The target is Phage-Associated Protein, shown here as a chain that may be only one of its domains: MNQLVSAVEVAKLLLSYDPEREYFSDNKLISVEEDEVEPTQGNFRINKMLHICQMLHYAKYREPLFFEDLRAYKRGAIVYPIYKGFFNLYRQMLKPEEIQLNPKKKSFISKIYHYFKNYQNEQLEIFSHDDISWKQTWQRENDDDRMIINEENKKFYRDLLSHIVREVEFYQDAPIMNIN
The binder is a 69-residue minibinder, and the first working design reads: GRRLRPGEISDEELRELIDDFYRAEIAARRAVRAADRSGAPPSEREAARSRLSRVLAEQDEIIRIAFER

Co-folded model of the target and the binder:
Amino acid sequence: MNQLVSAVEVAKLLLSYDPEREYFSDNKLISVEEDEVEPTQGNFRINKMLHICQMLHYAKYREPLFFEDLRAYKRGAIVYPIYKGFFNLYRQMLKPEEIQLNPKKKSFISKIYHYFKNYQNEQLEIFSHDDISWKQTWQRENDDDRMIINEENKKFYRDLLSHIVREVEFYQDAPIMNIN
Amino acid sequence: GRRLRPGEISDEELRELIDDFYRAEIAARRAVRAADRSGAPPSEREAARSRLSRVLAEQDEIIRIAFER
């Protein structure tokens, strides 16, 4: 049984794969709400990656990866402290080996990053919206945006996402950088 | 606001603390929006904005705790 980790450590690892900050950039995106924090490309993408990690961990292991709640925002799920404090993490320049996560979890997260970094922002948003937990939360007529996974939702993750888990696990980077 | 040290809080306690502050922010933002839409007296609109400002000022401590654990 693996102990739950912090989404903060997962986010640090994800950022460590992008030392030039080309993927998790601080470029601004168009704000959806005037009085909300305007997301950067990096803030948007890190939260979508966290959502995918949590979803696929449920799909593969029947349990969450990290203990922090996902919340259903208009453009998909977010992890609140990462969403609000993204720039504090963005400034850190950690190497993957410096992140305190066991090798199995690092491998799991790394494969997700390398697979989904090829998705456009709109595709990441669509993937986030396809989560039954997001849909159920977004459709509630109250202010509770905390996403909940229950026994019915576990079947969704197992039955509907298992194909994606397999694709992620067997994905291979196309470029052979060292042929010459 | 409340003063907490990263090593003094469990994962479960931190999760609940984050939720408490998140809900306080949502409620405060809703109150500002509601006062504006209803045309509430200036004093009521100002009070709603002051409450939101206080909530946001406390947010930095919670983020620090979440990142320094």
């Amino acid at each position: 049984m693996n102990q739950l980790v912090s989404a903060v450590e997962v986010a640090k690892l994800l950022l460590s794969y992008d030392p030039e900050r080309e993927y998790f950039s601080d470029n601004k995106l168009i704000s959806v709400e005037e009085d909300e924090v305007e997301p950067t490309q990096g803030n948007f993408r890190i939260n979508k990656m966290l959502h995918i990690c949590q979803m696929l961990h449920y799909a593969k292991y029947r349990e969450p990866l990290f203990f922090e709640d996902l919340r259903a925002y208009k453009r998909g799920a977010i992890v609140y402290p990462i969403y609000k404090g993204f720039f504090n993490l963005y400034r850190q320049m950690l190497k993957p080996e410096e992140i305190q996560l066991n090798p199995k979890k690092k491998s799991f997260i790394s494969k997700i990053y390398h697979y989904f970094k090829n998705y456009q922002n709109e595709q990441l948003e669509i993937f986030s919206h396809d989560d039954i937990s997001w849909k159920q939360t977004w459709q509630r007529e109250n202010d509770d945006d905390r996403m909940i996974i229950n026994e019915e939702n576990k079947k969704f993750y197992r039955d509907l996402l298992s194909h994606i888990v397999r694709e992620v696990e067997f994905y291979q980077d196309a470029p052979i950088m060292n042929i010459n | 606001g409340r003063r907490l040290r990263p090593g003094e809080i469990s994962d479960e306690e931190l999760r609940e603390l984050i939720d408490d502050f998140y809900r306080a922010e949502i409620a405060a933002r809703r109150a500002v929006r509601a006062a504006d839409r209803s045309g509430a007296p200036p004093s009521e609109r100002e009070a709603a904005r002051s409450r939101l400002s206080r909530v946001l000022a406390e947010q930095d401590e919670i983020i620090r705790i979440a990142f320094e654990r």

Every structure and every binding outcome described here is the output of a predictive model; nothing was measured in the laboratory.

The site combines helical and loop surfaces. Target helices supply V8, K12, Y80, P81, I82, K84, G85, N88 and L89. Target loops supply L4, V5, S6, F67, E68, D69, R71, Q92, the acidic run D143, D144 and D145, and R146. It therefore offers greasy patches beside charges of both signs. Two binder helices cover it. On helix 1, D11, L14 and R15 meet the target's F67, D19 forms salt bridges with R71 and R146, and Y22 and E25 reach Y80. On helix 2, Q59 hydrogen-bonds to Y80 and K84, I63 rests on P81, and F67 sits among V8, P81, G85, N88 and L89. Both chains have an F67, so the text always says whose is meant.

Kindly let me know what you would expect Y22->F + F67->A, one mutation on each binder helix, to do to the strength of binding, if anything.
Result: Probably weaken it, by a large predicted margin; the working design is unchanged. Before the change, Y22 touches R71, Y73, Y80 and D145, with a hydrogen bond to D145, while the binder's F67 lies against V8, P81, G85, N88 and L89. The model cannot place the variant with confidence, so there are no new contacts to compare. Alanine is far smaller than phenylalanine and probably leaves that greasy patch poorly covered, but the pair doesn't show how the loss divides.

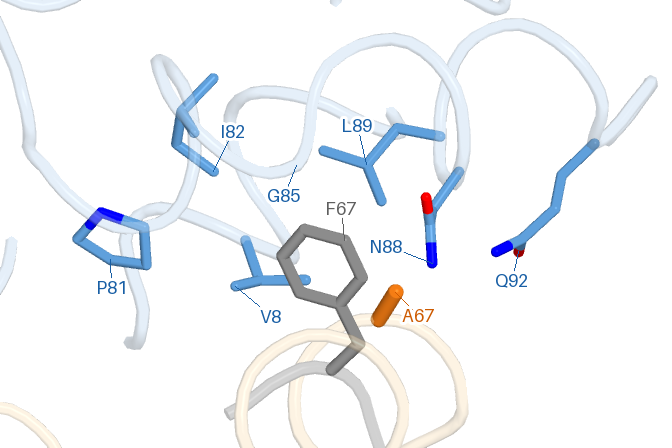
F67->A on the binder, old side chain in gray and new one in orange, with the target's V8, P81, I82, G85, N88, L89 and Q92 in blue. Throughout, dashed lines are the polar contacts of just the one model drawn; the description keeps to bonds found in a majority of the models.

True or false: R23->E on helix 1 + Q59->R on helix 2 would boost the binder's predicted affinity for the target.
Result: False; predicted affinity goes down, and the working design stays. R23 starts near R146, a like charge, yet E23 finds no lasting partner on the target. Q59 gives up its hydrogen bonds to Y80 and K84; R59 still leans on Y80 but brings its positive charge close to K84. That repulsion is a plausible cost, though the two mutations are not separated.

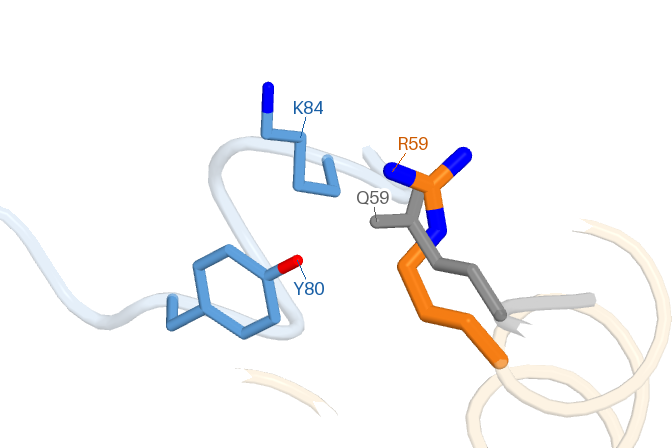
Q59->R on the binder, shown with the target's Y80 and K84.

Is predicted binding to the target preserved, improved, or reduced following R15->L on helix 1 + F67->L near the end of helix 2?
Result: Reduced, so the working design is kept. R15 begins against the target's F67 and D69, with a salt bridge to D69; L15 touches only E68. On helix 2, L67 keeps V8, N88 and L89 but loses P81 and G85. An uncharged leucine cannot pair with D69, and it is less bulky than phenylalanine, so either mutation may contribute.

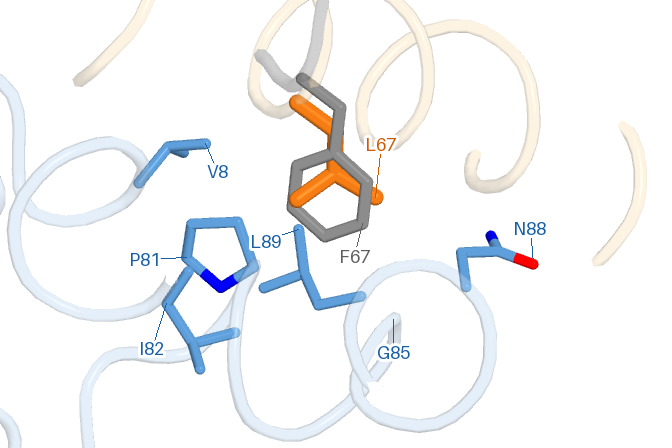
F67->L on the binder, shown with the target's V8, P81, I82, G85, N88 and L89.

For the D19->Y variant, in the middle of helix 1, indicate the direction of any predicted change in binding to the target.
Result: Downward: predicted binding deteriorates, and by a lot. The working design remains as it was. D19 forms salt bridges with R71 and R146, despite lying near the like-charged D69. The model gives no trustworthy placement for Y19, so its contacts are unknown. The likely problem is that tyrosine has no negative charge to offer two arginines.

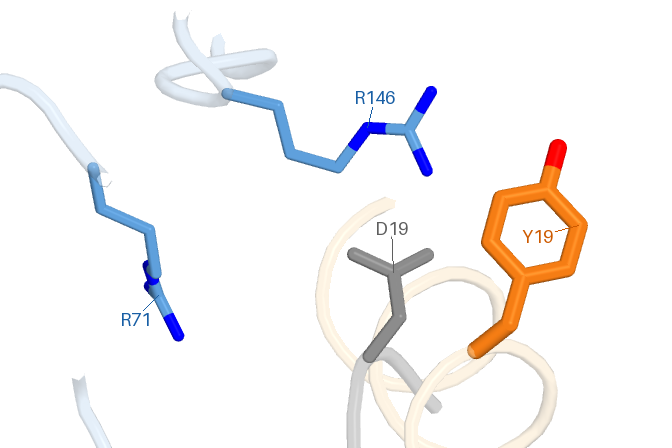
D19->Y on the binder, shown with the target's R71 and R146.

Kindly let me know what you would expect R15->E + D19->E, one turn apart on helix 1, to do to the strength of binding, if anything.
Result: Probably weaken it, again by a large predicted margin, and the working design does not change. E15 still meets the target's F67 but loses the salt bridge to D69. E19 keeps its pairing with R146 and loses the one with R71. Reversing the charge at position 15 puts a negative group where D69 had a positive partner, which probably hurts; how much the longer acid at 19 adds cannot be told.

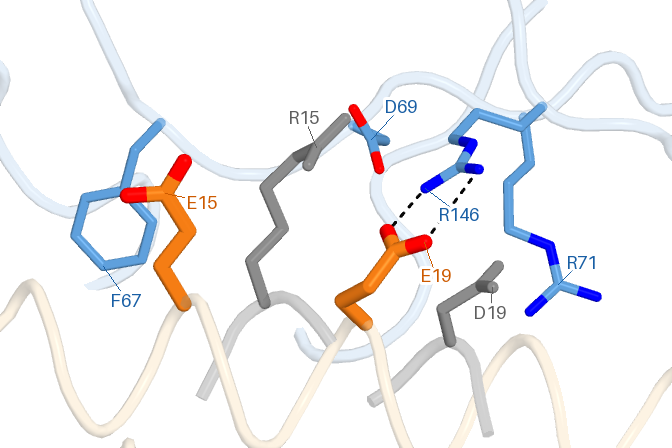
R15->E and D19->E on the binder, shown with the target's F67, D69, R71 and R146.

True or false: D19->P, again in mid-helix 1, would boost the binder's predicted affinity for the target.
Result: False; predicted affinity goes down, by a wide margin, and the working design stands. The salt bridges from D19 to R71 and R146 have no counterpart, since proline is uncharged, and the model offers no reliable pose for the variant. Proline also tends to disrupt the middle of a helix, so the damage may extend beyond this one side chain.

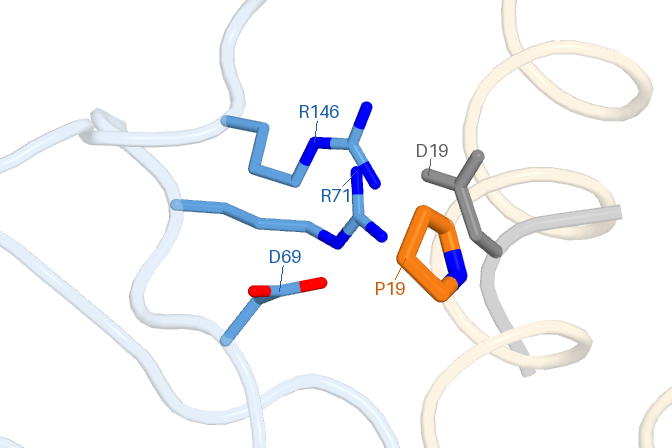
D19->P on the binder, laid onto the earlier design's pose, with the target's D69, R71 and R146.

Is predicted binding to the target preserved, improved, or reduced following R15->K on helix 1?
Result: Improved. R15->K is carried forward into the working design. R15 touches the target's F67 and D69, pairs with D69, and sits near the like-charged R146. K15 keeps the salt bridge to D69, while its contact with F67 and its closeness to R146 drop out. Keeping the attraction while easing the repulsion is a reasonable, unproven explanation.

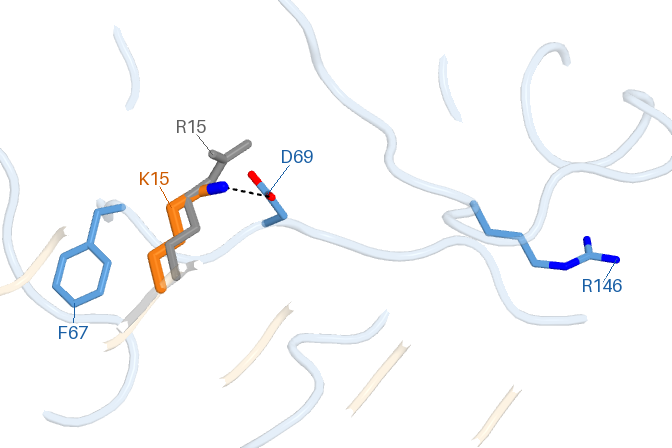
R15->K on the binder, shown with the target's F67, D69 and R146.

For the D11->N variant, near the start of helix 1, indicate the direction of any predicted change in binding to the target.
Result: Downward: predicted binding deteriorates, and the working design is kept. D11 rests on the target's F67; N11 does too, and adds M1. K15 also gains contact with the target's F67 and the binder's F21 reaches Y80, while R33 loses its salt bridge to D35. The mutation removes a negative charge, but D11 has no charged partner on the target, so the contacts don't clearly explain the drop.

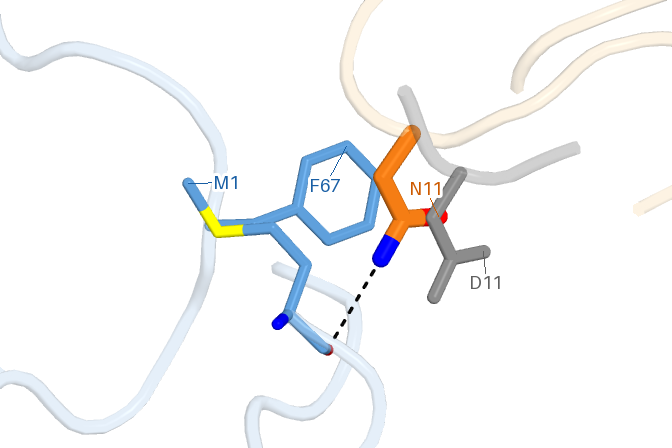
D11->N on the binder, shown with the target's M1 and F67.

Kindly let me know what you would expect Y22->S + I26->F, neighbors one turn apart on helix 1, to do to the strength of binding, if anything.
Result: Probably nothing; the prediction is about level, and the working design stays. S22 keeps R71 and Y80 but loses Y73 and D145. I26 has no lasting contact to begin with, whereas F26 lies against Y73, D144 and R146. The larger aromatic ring may make up for what the small serine gives away, though the pair cannot confirm it.

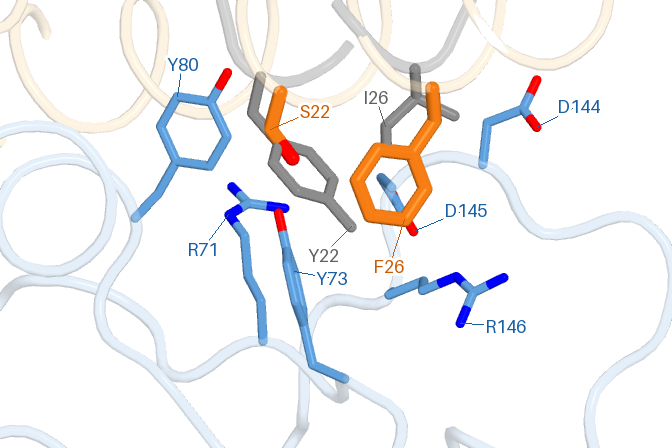
Y22->S and I26->F on the binder, shown with the target's R71, Y73, Y80, D144, D145 and R146.

True or false: D11->F on helix 1 + F67->T on helix 2 would boost the binder's predicted affinity for the target.
Result: False; predicted affinity goes down, and the working design is unchanged. F11 adds V5 to its contact with the target's F67. T67 keeps G85 and L89 and gains hydrogen bonds to N88 and, through its own backbone, to Q92, but it gives up V8, P81 and I82. Threonine is smaller and more polar than phenylalanine, which probably suits this greasy patch less well, although D11->F may share the blame.

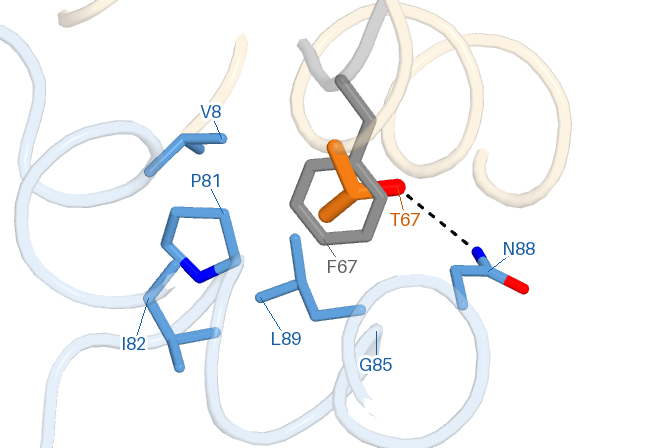
F67->T on the binder, shown with the target's V8, P81, I82, G85, N88 and L89.

Is predicted binding to the target preserved, improved, or reduced following Y22->N on helix 1?
Result: Preserved, more or less, so the working design stays. Y22 touches R71, Y73, Y80 and D145; N22 makes only slight contact with R71 and Y80. K15 gains contact with the target's F67, which may offset part of the loss. The level result suggests that, in this design, the tyrosine's wider contacts add little.

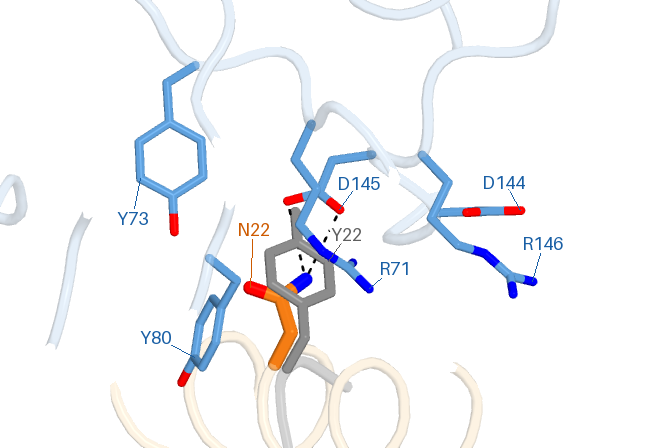
Y22->N on the binder, shown with the target's R71, Y73, Y80, D144, D145 and R146.

For the K15->Y variant on helix 1, indicate the direction of any predicted change in binding to the target.
Result: Downward: predicted binding deteriorates, and K15 stays in the working design. K15 holds a salt bridge to D69; Y15 lies on the target's F67 instead. Elsewhere, Y22 loses Y73 and Q59 loses its contact with K84. Tyrosine brings an aromatic ring but no positive charge, and near D69 the charge probably matters more.

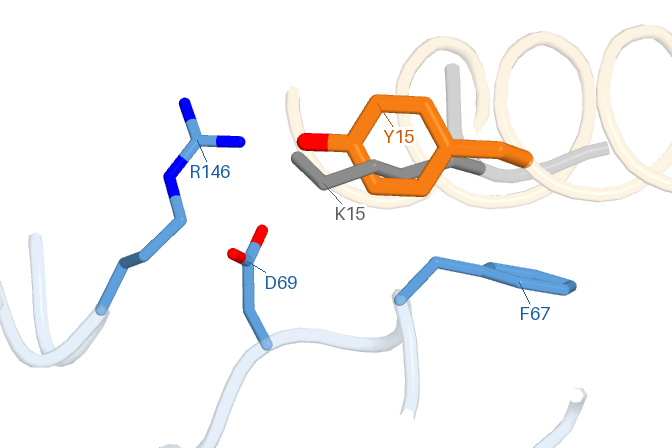
K15->Y on the binder, shown with the target's F67, D69 and R146.

Kindly let me know what you would expect D11->N + I18->Y, both on helix 1, to do to the strength of binding, if anything.
Result: Probably strengthen it. Both mutations join R15->K in the working design. N11 still meets the target's F67, and its side chain now hydrogen-bonds to the backbone of the target's L4. I18 touches Y80 and P81; Y18 keeps P81 and takes in F67 and E68. There are losses too, including the salt bridge from D19 to R71. D11->N alone is predicted to weaken binding, so the gain depends on I18->Y or on the combination, perhaps through tyrosine's larger aromatic surface.

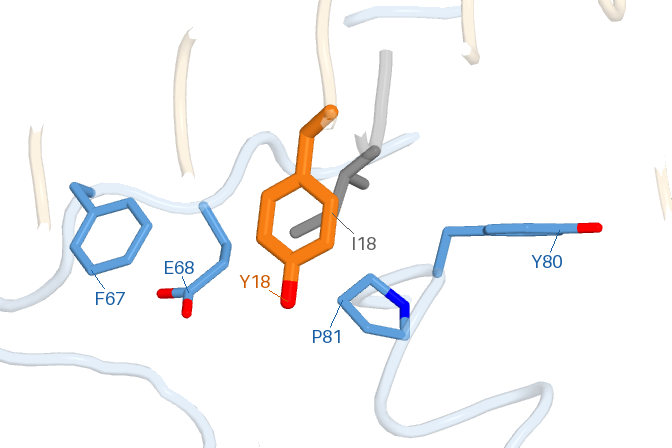
I18->Y on the binder, shown with the target's F67, E68, Y80 and P81.

True or false: I26->F on helix 1 + Q59->M on helix 2 would boost the binder's predicted affinity for the target.
Result: True, predicted affinity goes up, and both mutations enter the working design. I26 touches D143; F26 touches D143 and D144. M59 loses the hydrogen bonds of Q59 to Y80 and K84 but lies across Y80, P81 and K84. Methionine's flexible, greasy side chain probably suits Y80 and P81, though the credit cannot be divided between the two mutations.

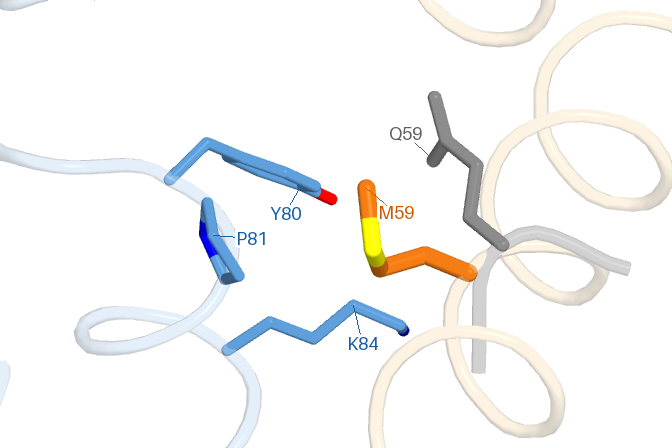
Q59->M on the binder, shown with the target's Y80, P81 and K84.

Is predicted binding to the target preserved, improved, or reduced following E25->K on helix 1 + A66->V on helix 2?
Result: Reduced, so the working design is kept. E25 now pairs with R71; K25 pairs with E36 instead. A66 only grazes V8, and V66 finds no lasting contact. Also, I63 trades P81 for N88. Lysine cannot form a salt bridge with R71, and a positive charge is probably unwelcome there, but A66->V is not ruled out as a cause.

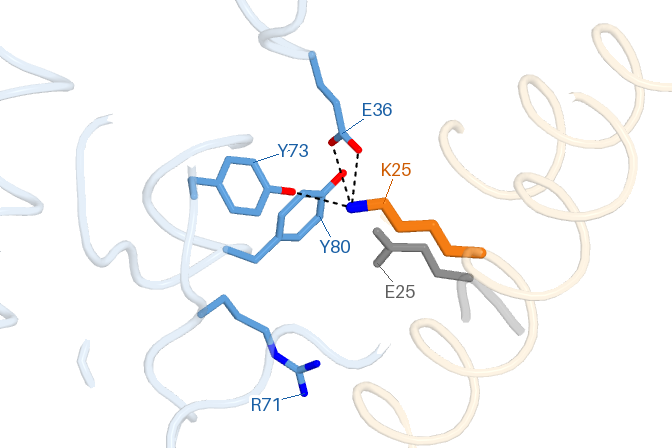
E25->K on the binder, shown with the target's E36, R71, Y73 and Y80.

For the I63->F + F67->P variant, with both mutations on helix 2, indicate the direction of any predicted change in binding to the target.
Result: Downward: predicted binding deteriorates, by a large margin, and the working design stays. F63 keeps P81 and K84, adds Y80 and loses G85. P67 keeps only L89 from the old set, losing V8, I82, G85 and N88, and its backbone hydrogen bond moves from K12 to Q92. Proline is smaller than phenylalanine and fits poorly in helices, so it is a likely contributor, but I63->F is not tested separately.

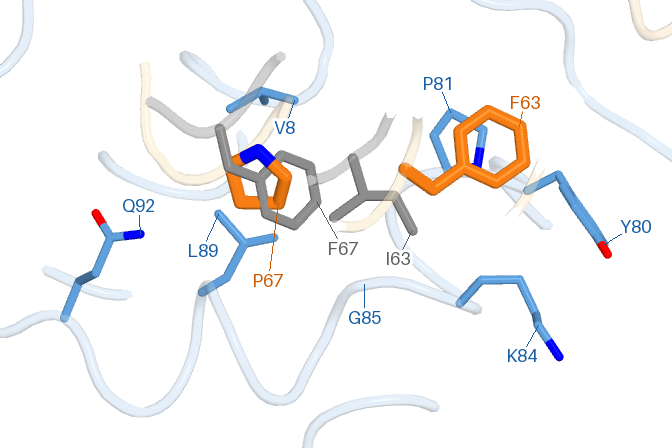
I63->F and F67->P on the binder, shown with the target's V8, Y80, P81, K84, G85, L89 and Q92.

Kindly let me know what you would expect L56->F + A66->F, both on helix 2, to do to the strength of binding, if anything.
Result: Probably weaken it, by a large predicted margin; the working design is unchanged. L56 lightly touches Y80 and K84, and F56 settles on Y80. A66 grazes V8, but F66 has no lasting contact. M59 also loses K84. These shifts look too small to explain so large a drop. Two bulky rings may crowd the helix, but the contacts do not show it.

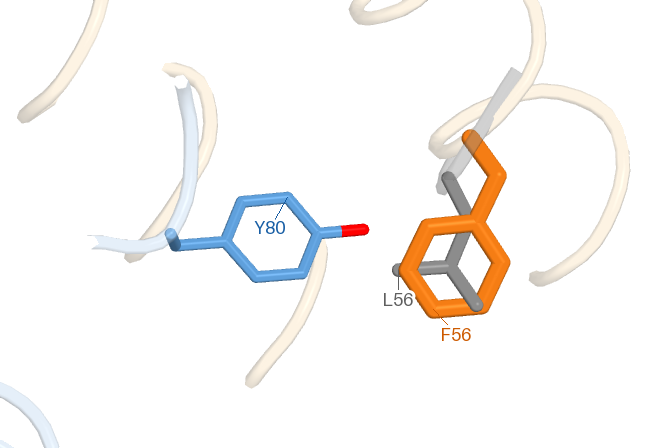
L56->F on the binder, shown with the target's Y80.

The best design overall carries D11->N, R15->K, I18->Y, I26->F and Q59->M, and its predicted binding is far stronger than the starting design's: GRRLRPGEISNEELKELYDDFYRAEFAARRAVRAADRSGAPPSEREAARSRLSRVLAEMDEIIRIAFER

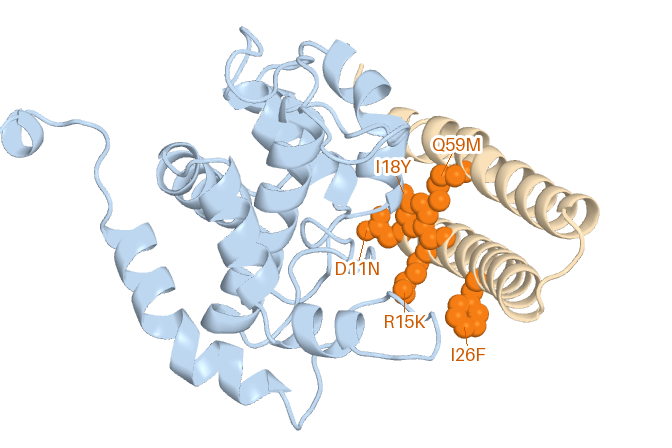
The whole final complex, target in pale blue and binder in pale orange, with the side chains that differ from the start as orange spheres.

What does this target want from a binder? The predictions favor a large aromatic at position 67, over V8, I82, G85, N88 and L89. Alanine, leucine, threonine and proline there all accompany losses, though always alongside another mutation. At position 15 they favor a positive charge near D69, with lysine ahead of arginine; tyrosine alone loses, as do the pairs containing leucine or glutamate. Position 19 is best left as aspartate: tyrosine and proline each cost a great deal, and glutamate does so alongside R15->E. The reason is less settled, because the final model no longer shows its salt bridges to the arginines.

Around Y80 and P81, the predictions favor methionine at 59, and they speak against arginine beside K84, each judged from a pair. Tyrosine at 18, over the target's F67, E68 and P81, goes with a gain when joined to asparagine at 11, which alone is unfavorable. Phenylalanine at 26 is level in one pair and part of a gain in another. Glutamate at 25 suits R71 better than lysine appears to. Position 22 tolerates asparagine, and serine when paired with I26->F. The main things to avoid are proline within the helices, a negative charge facing D69, a positive one near K84 or R71, and added bulk at 56 and 66, where the evidence is only from pairs.